# Reshaping a minibinder against a Clostridium DUF4180 protein

The target was a DUF4180 domain-containing protein from Clostridium, possibly a single domain of it. Its site was largely helical, with aromatic and aliphatic side chains bordered by charged ones.

Target sequence: MKYNVVEKLNKKYLEFNGASNEQIKSEQDSLDIISSCWESDVYNVLLHEEILSDDFFNLRTKLAGMILQKFINYRIKMVIVLNNEDRVNDRFREMMLESNKGKALGVFMDKSEAENWLLDIK

Starting minibinder, 69 residues: MKRKRNKGQSGEDLEEEFREVEEEIERNPNVPDSLRRLFRRFKEDFPSRSREDRRFFLRFLRRKLRRAQ

The predicted pose of the binder on its target:
């Protein structure tokens, strides 16, 4: 899965934007992201919504929870940038509001806000 | 004729493989600093990780060590 290394204020993250047309459809697919972190020595990741499957945004599948737990185990911080509010239902929106208060997963519409949360920039 | 049972050796094999990788990292001056940092990042909790996570980590490290030769 293709990614870019982005630097902002001497901090780095990996950006996954769907240029390869590959998606994360299973917990196993998240290993590609983990490998990319190891290759680059960067452990902050920004995922554009295009690389996430419909199953990820459906909490009944538990896919988001499984991937999040795997990234926590590998000490990877994750933020998601949504293109559209309609991508998520009310249950997912409730989860994202609570998650944004923590440090493991953030979900935002605005990329600059996502970057600031991911990198702890004020 | 007596038939021997095939036994899984993977738990102890993974621990032995981890020690072999550790020794190579320590003795080989050509190992990149990035690979040393990765190894240090995970070595303290390696034994407590799942079998699949340990295999994934070791497979990645061995590939990188071959390229460092």
């Amino acid at each position: 899965m293709k990614y870019n290394v982005v630097e902002k204020l001497n901090k780095k993250y990996l950006e996954f934007n769907g240029a390869s047309n590959e998606q994360i459809k299973s917990e196993q697919d998240s290993l590609d992201i983990i490998s990319s972190c190891w290759e680059s020595d960067v452990y902050n990741v920004l995922l554009h919504e295009e690389i996430l499957s419909d199953d990820f945004f459906n909490l009944r599948t538990k896919l988001a929870g499984m991937i999040l737990q795997k990234f926590i185990n590998y000490r990877i911080k994750m933020v998601i940038v949504l293109n559209n509010e309609d991508r998520v239902n009310d249950r997912f929106r409730e989860m994202m509001l609570e998650s944004n208060k923590g440090k493991a997963l953030g979900v935002f519409m605005d990329k600059s806000e996502a970057e600031n949360w991911l990198l702890d920039i004020k | 004729m007596k038939r021997k049972r095939n036994k899984g050796q993977s738990g102890e094999d993974l621990e032995e493989e981890f020690r072999e990788v550790e020794e190579e990292i320590e003795r080989n001056p050509n190992v990149p600093d990035s690979l040393r940092r990765l190894f240090r990042r995970f070595k303290e909790d390696f034994p407590s990780r799942s079998r699949e996570d340990r295999r994934f980590f070791l497979r990645f490290l061995r590939r990188k060590l071959r390229r460092a030769q």

All structures and binding outcomes described here came from computation, not measurement.

In the starting model, binder L38 and F42 on helix 2 and F56, F57 and F60 on helix 3 gathered around target W38. Salt bridges joined binder R37, D45, D53 and K64 to target D41, R75, K70 and E39, respectively. Replacements always refer to the binder, and each variant was built from and compared with the best design so far.

## R40K/R49M

The binder was altered by R40K/R49M, and its predicted grip tightened. Position 40, on helix 2, made no lasting contact with either side chain. Loop residue 49 lost a hydrogen bond to the target's N73 backbone but no longer held a positive charge near target R75, which may have relieved repulsion. Both replacements were carried forward.

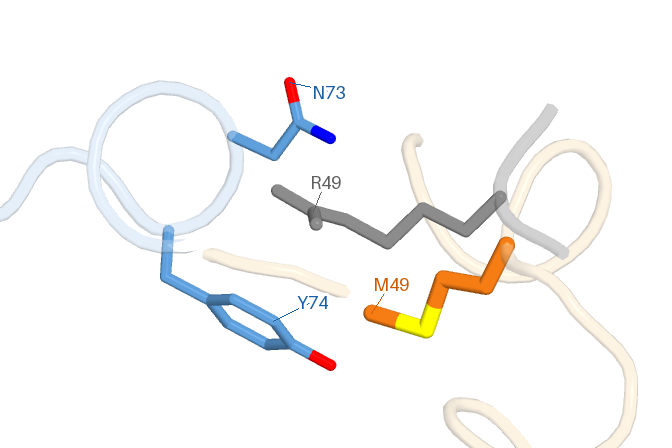
R49M beside target N73 and Y74, with the old side chain gray, the new one orange and target residues blue. Here and below, any dashes link polar atoms that lie close in one sampled model; the discussion ignores those that don't recur across predictions.

## R41D/F56L

Computed binding for R41D/F56L was far weaker. Aspartate lost the arginine's packing against target Y43, while leucine reached target L31 and W38 but no longer I34. The smaller side chains probably covered the site less completely.

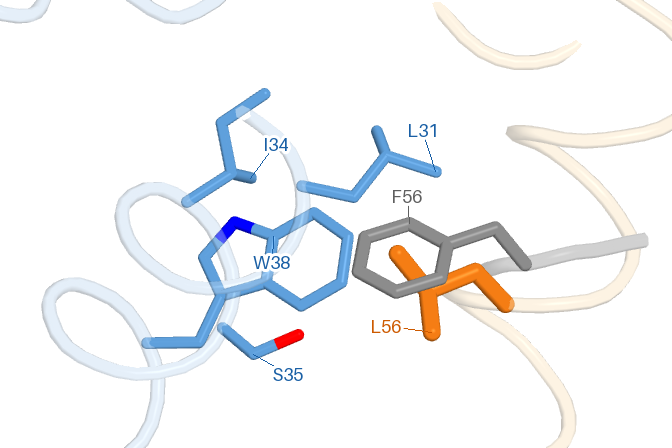
F56L with target L31, I34, S35 and W38.

## D45N/D53T/F56L

Introduced together, D45N/D53T/F56L severely compromised predicted affinity. In a shifted pose, asparagine traded the salt bridge to target R75 for packing on W38 and Y74. Threonine made only a hydrogen bond to target K70, and leucine lost target I34 and W38, suggesting a poorly anchored helix 3.

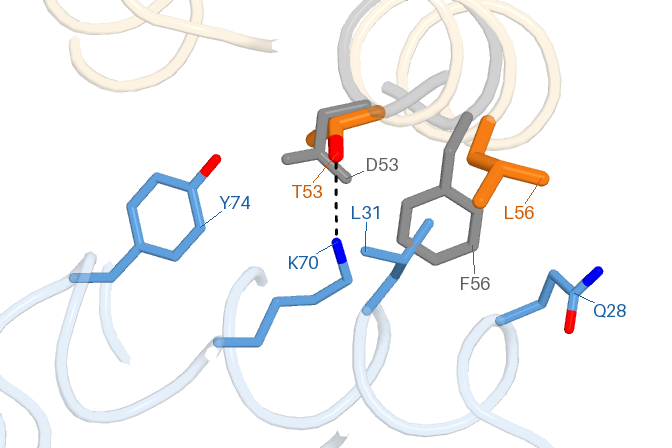
F56L and D53T near target Q28, L31, K70 and Y74, with the old binder superimposed on the new pose.

## D53F/F57S

In the model, D53F/F57S appeared to leave the binder much worse at binding. No reliable pose emerged. The replacements removed a carboxylate that had engaged target K70 and Y74 and a ring that had rested on target W38; either loss could have mattered.

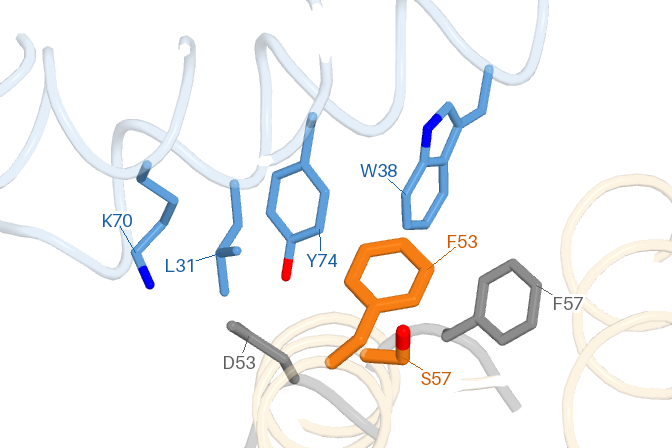
D53F and F57S with target L31, W38, K70 and Y74.

## L38F/E52A/F56V

L38F/E52A/F56V amounted to a downgrade in predicted binding. Position 38 still met target W38, and position 52, on helix 3, stayed peripheral. Valine only grazed the hydrophobic patch that binder F56 had covered, a plausible cause, although the salt bridge to target D41 also disappeared.

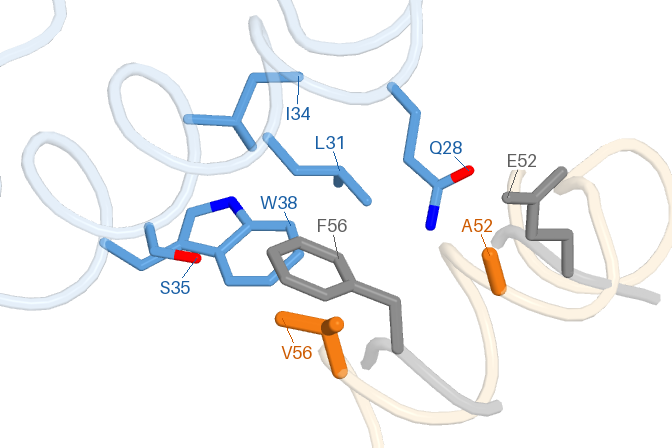
F56V and E52A with target Q28, L31, I34, S35 and W38.

## L38R/F42L/K64R

According to the model, L38R/F42L/K64R probably impaired recognition severely. The binder could not be placed with confidence. Arginine at 64 conserved the charge, so a new charge at 38 and a missing ring at 42, both formerly against target W38, seemed likelier causes.

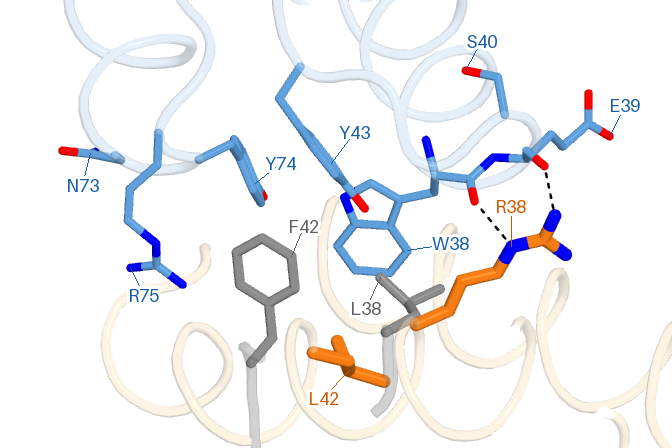
L38R and F42L near target W38, E39, Y43 and Y74.

## F42L/D53L/F57M

With F42L/D53L/F57M, the predicted grip loosened greatly, and the pose was uncertain. Leucine and methionine may have substituted poorly for flat rings against target W38, while leucine at 53 could not reproduce the polar bonds to target K70 and Y74.

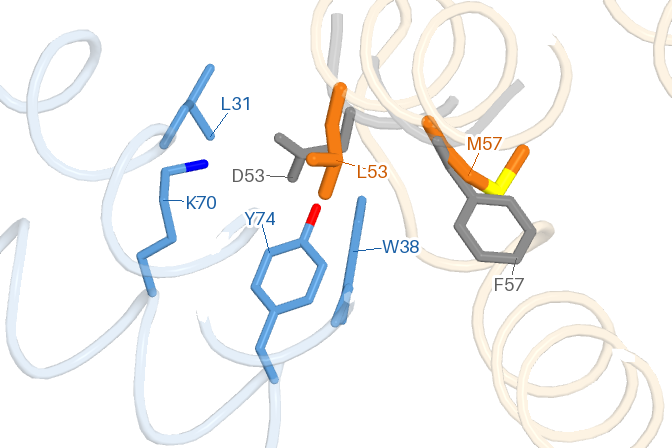
D53L and F57M overlaid on the earlier pose, with target L31, W38, K70 and Y74.

## R37W/F56R/F60N

Much weaker binding was computed for R37W/F56R/F60N. The binder docked differently, with tryptophan against target N73 and R75 and asparagine against E39. Arginine at 56 left the hydrophobic patch for salt bridges to target D32 and E39, which apparently did not repay the lost aromatic packing.

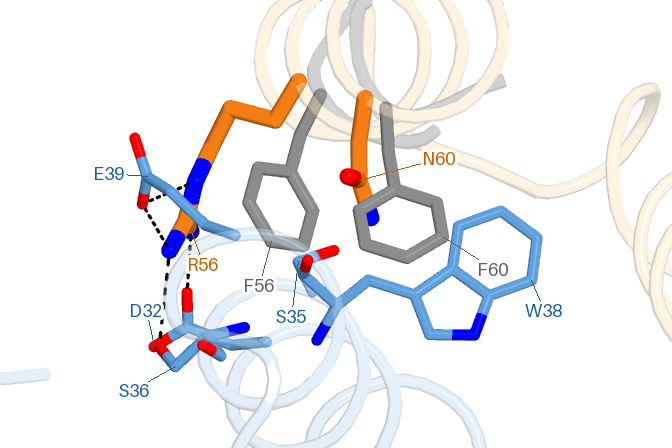
F56R and F60N near target D32, S35, W38 and E39, with the old binder superimposed on the new pose.

## L38Q/F42V/E52A

Introducing L38Q/F42V/E52A sharply reduced the expected affinity. Glutamine hydrogen-bonded to the target's W38 backbone and alanine remained marginal, but valine lost target Y43 and Y74. As the pose shifted, binder F56 left target I34 and W38, so lost packing may have outweighed the new bond.

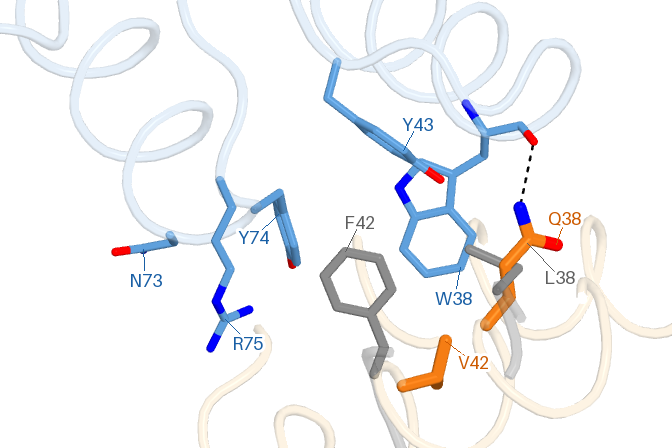
F42V and L38Q near target W38, Y43 and Y74.

## F42R/F56M

F42R/F56M appeared to make the modelled binder far poorer at binding. Without a trustworthy pose, the new contacts were unknown. Burying arginine among target W38, Y43 and Y74 may have been costly, especially with the ring at 56 also gone.

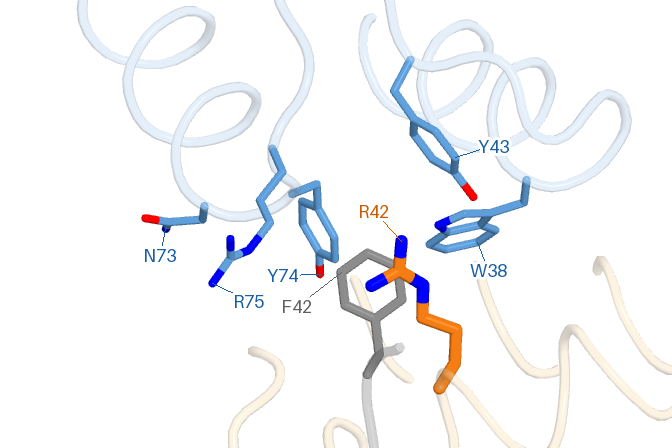
F42R with target W38, Y43, N73, Y74 and R75.

## F42Y/F57V/F60M

F42Y/F57V/F60M represented a large downgrade in predicted binding. Tyrosine gained a hydrogen bond to the target's Y74 backbone, and methionine retained target S35 and W38. However, binder positions 56 and 57 both left target W38, and helix 2 lost target D41 and Y43, changes that probably exceeded the gains.

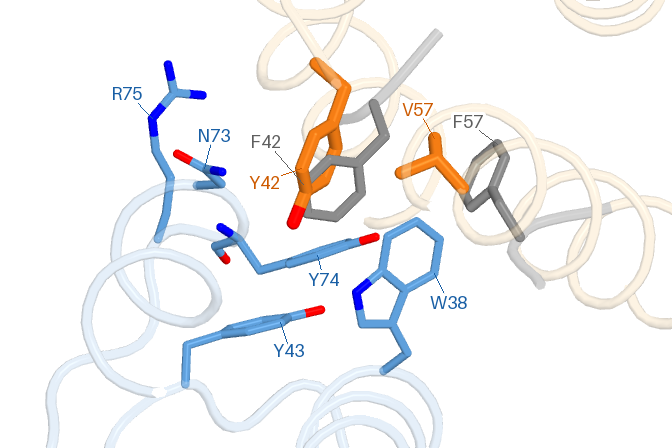
F42Y and F57V near target W38, Y43 and Y74.

## R37Y/R41M/F57M

The model indicated that R37Y/R41M/F57M probably damaged recognition badly. It gave no dependable pose. The variant lacked the arginines that had engaged target D41, Y43 and R75 as well as the ring at 57, and their effects could not be separated.

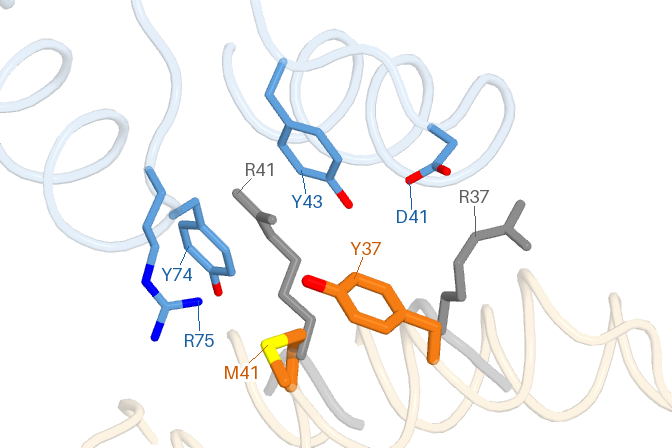
R41M and R37Y overlaid on the earlier pose, with target D41, Y43, Y74 and R75.

## L38R/E52I/F57D

Altering the binder by L38R/E52I/F57D greatly loosened its predicted grip and left its placement unresolved. Position 52 had only brushed target Q28, so the likelier problem was charge at 38 and 57, where nonpolar side chains had met target W38.

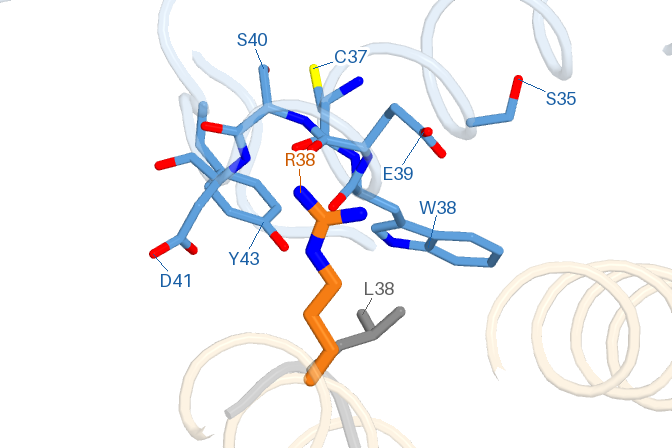
L38R overlaid on the earlier pose, near target S35, W38, E39 and Y43.

## L38N/R41Q/F42I

For L38N/R41Q/F42I, computed binding was far weaker. Asparagine and isoleucine still touched target W38, but glutamine moved to target N73 and Y74, and neither 41 nor 42 reached Y43. The shifted pose also separated binder D53 from target Y74, suggesting that changes on helix 2 disturbed helix 3.

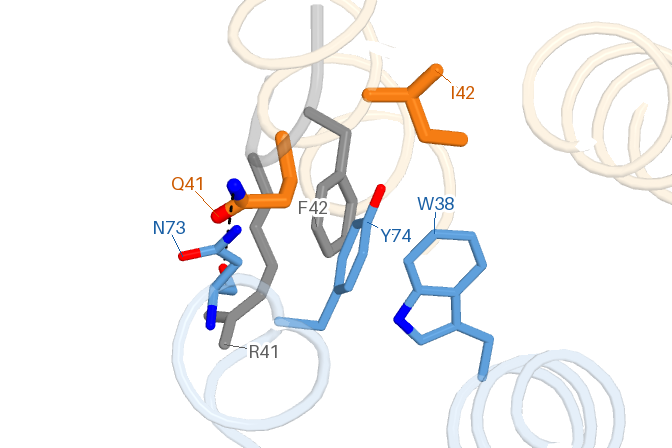
R41Q and F42I near target W38, N73 and Y74, with the old binder superimposed on the new pose.

## D45F/R54Q/K64H

Introduced into the binder, D45F/R54Q/K64H greatly improved predicted affinity. Phenylalanine exchanged the salt bridge to target R75 for packing against W38, Y74 and R75. Position 54, on helix 3, made no persistent contact before or after, and histidine gave up the bridge to target E39.

The pose shifted, bringing binder S34 and R37 to target E39, while binder F42 left target Y74. A ring suits both aromatic neighbours and arginine's flat guanidinium group, making D45F the likeliest contributor, though it was never tested alone. All three replacements were carried forward.

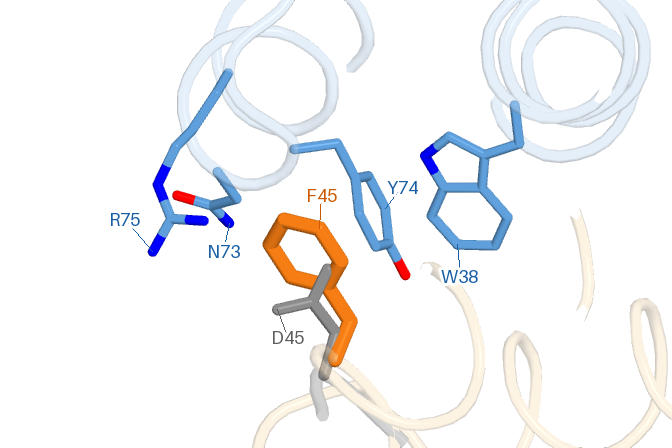
D45F near target W38, N73, Y74 and R75, with the old binder superimposed on the new pose.

## K4A/F18L/F60K

In the model, K4A/F18L/F60K appeared to leave binding about the same. Loop position 4 and helix 1 position 18 had no stable contact with the target. Lysine at 60 kept the packing against target S35 and added a salt bridge to D32, without evident net benefit. These replacements were not retained.

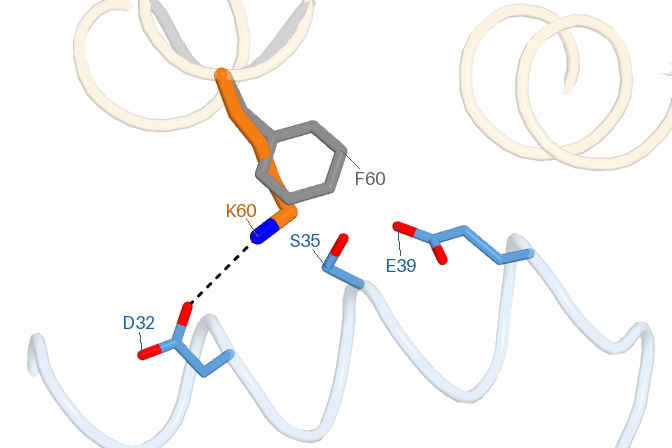
F60K with target D32, S35 and E39.

## The resulting design and the target's preferences

The best design overall carried R40K/D45F/R49M/R54Q/K64H. It was predicted to bind far better than the start, through a confidently modelled interface.

Final sequence: MKRKRNKGQSGEDLEEEFREVEEEIERNPNVPDSLRRLFKRFKEFFPSMSREDQRFFLRFLRRHLRRAQ

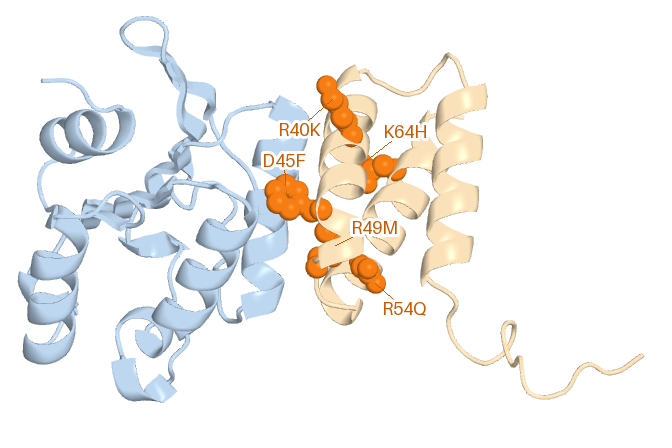
The final complex, with the target pale blue, the binder pale orange and side chains that differ from the start as orange spheres.

Because replacements always came in groups, preferences at single positions remained inferences. The predictions favored a broad nonpolar surface around target W38, supplied by binder L38, F42, F45 and F57, with F56 extending it over target L31. Around this core, they favored aspartate at 53 for target K70 and Y74, arginine at 41 for target D41 and Y43, arginine at 37 for the target's E39 backbone, and uncharged methionine at 49 beside target Y74. Binder E44 supplied the salt bridge to target R75. Position 60 tolerated lysine in the final pose, and the salt bridge from 64 appeared dispensable.

The predictions disfavored variants that put charged or polar side chains at 38, removed the aspartate at 53, or replaced phenylalanine at 42, 56 or 57, even with other hydrophobic residues. New hydrogen bonds and salt bridges did not rescue variants that had surrendered this aromatic packing.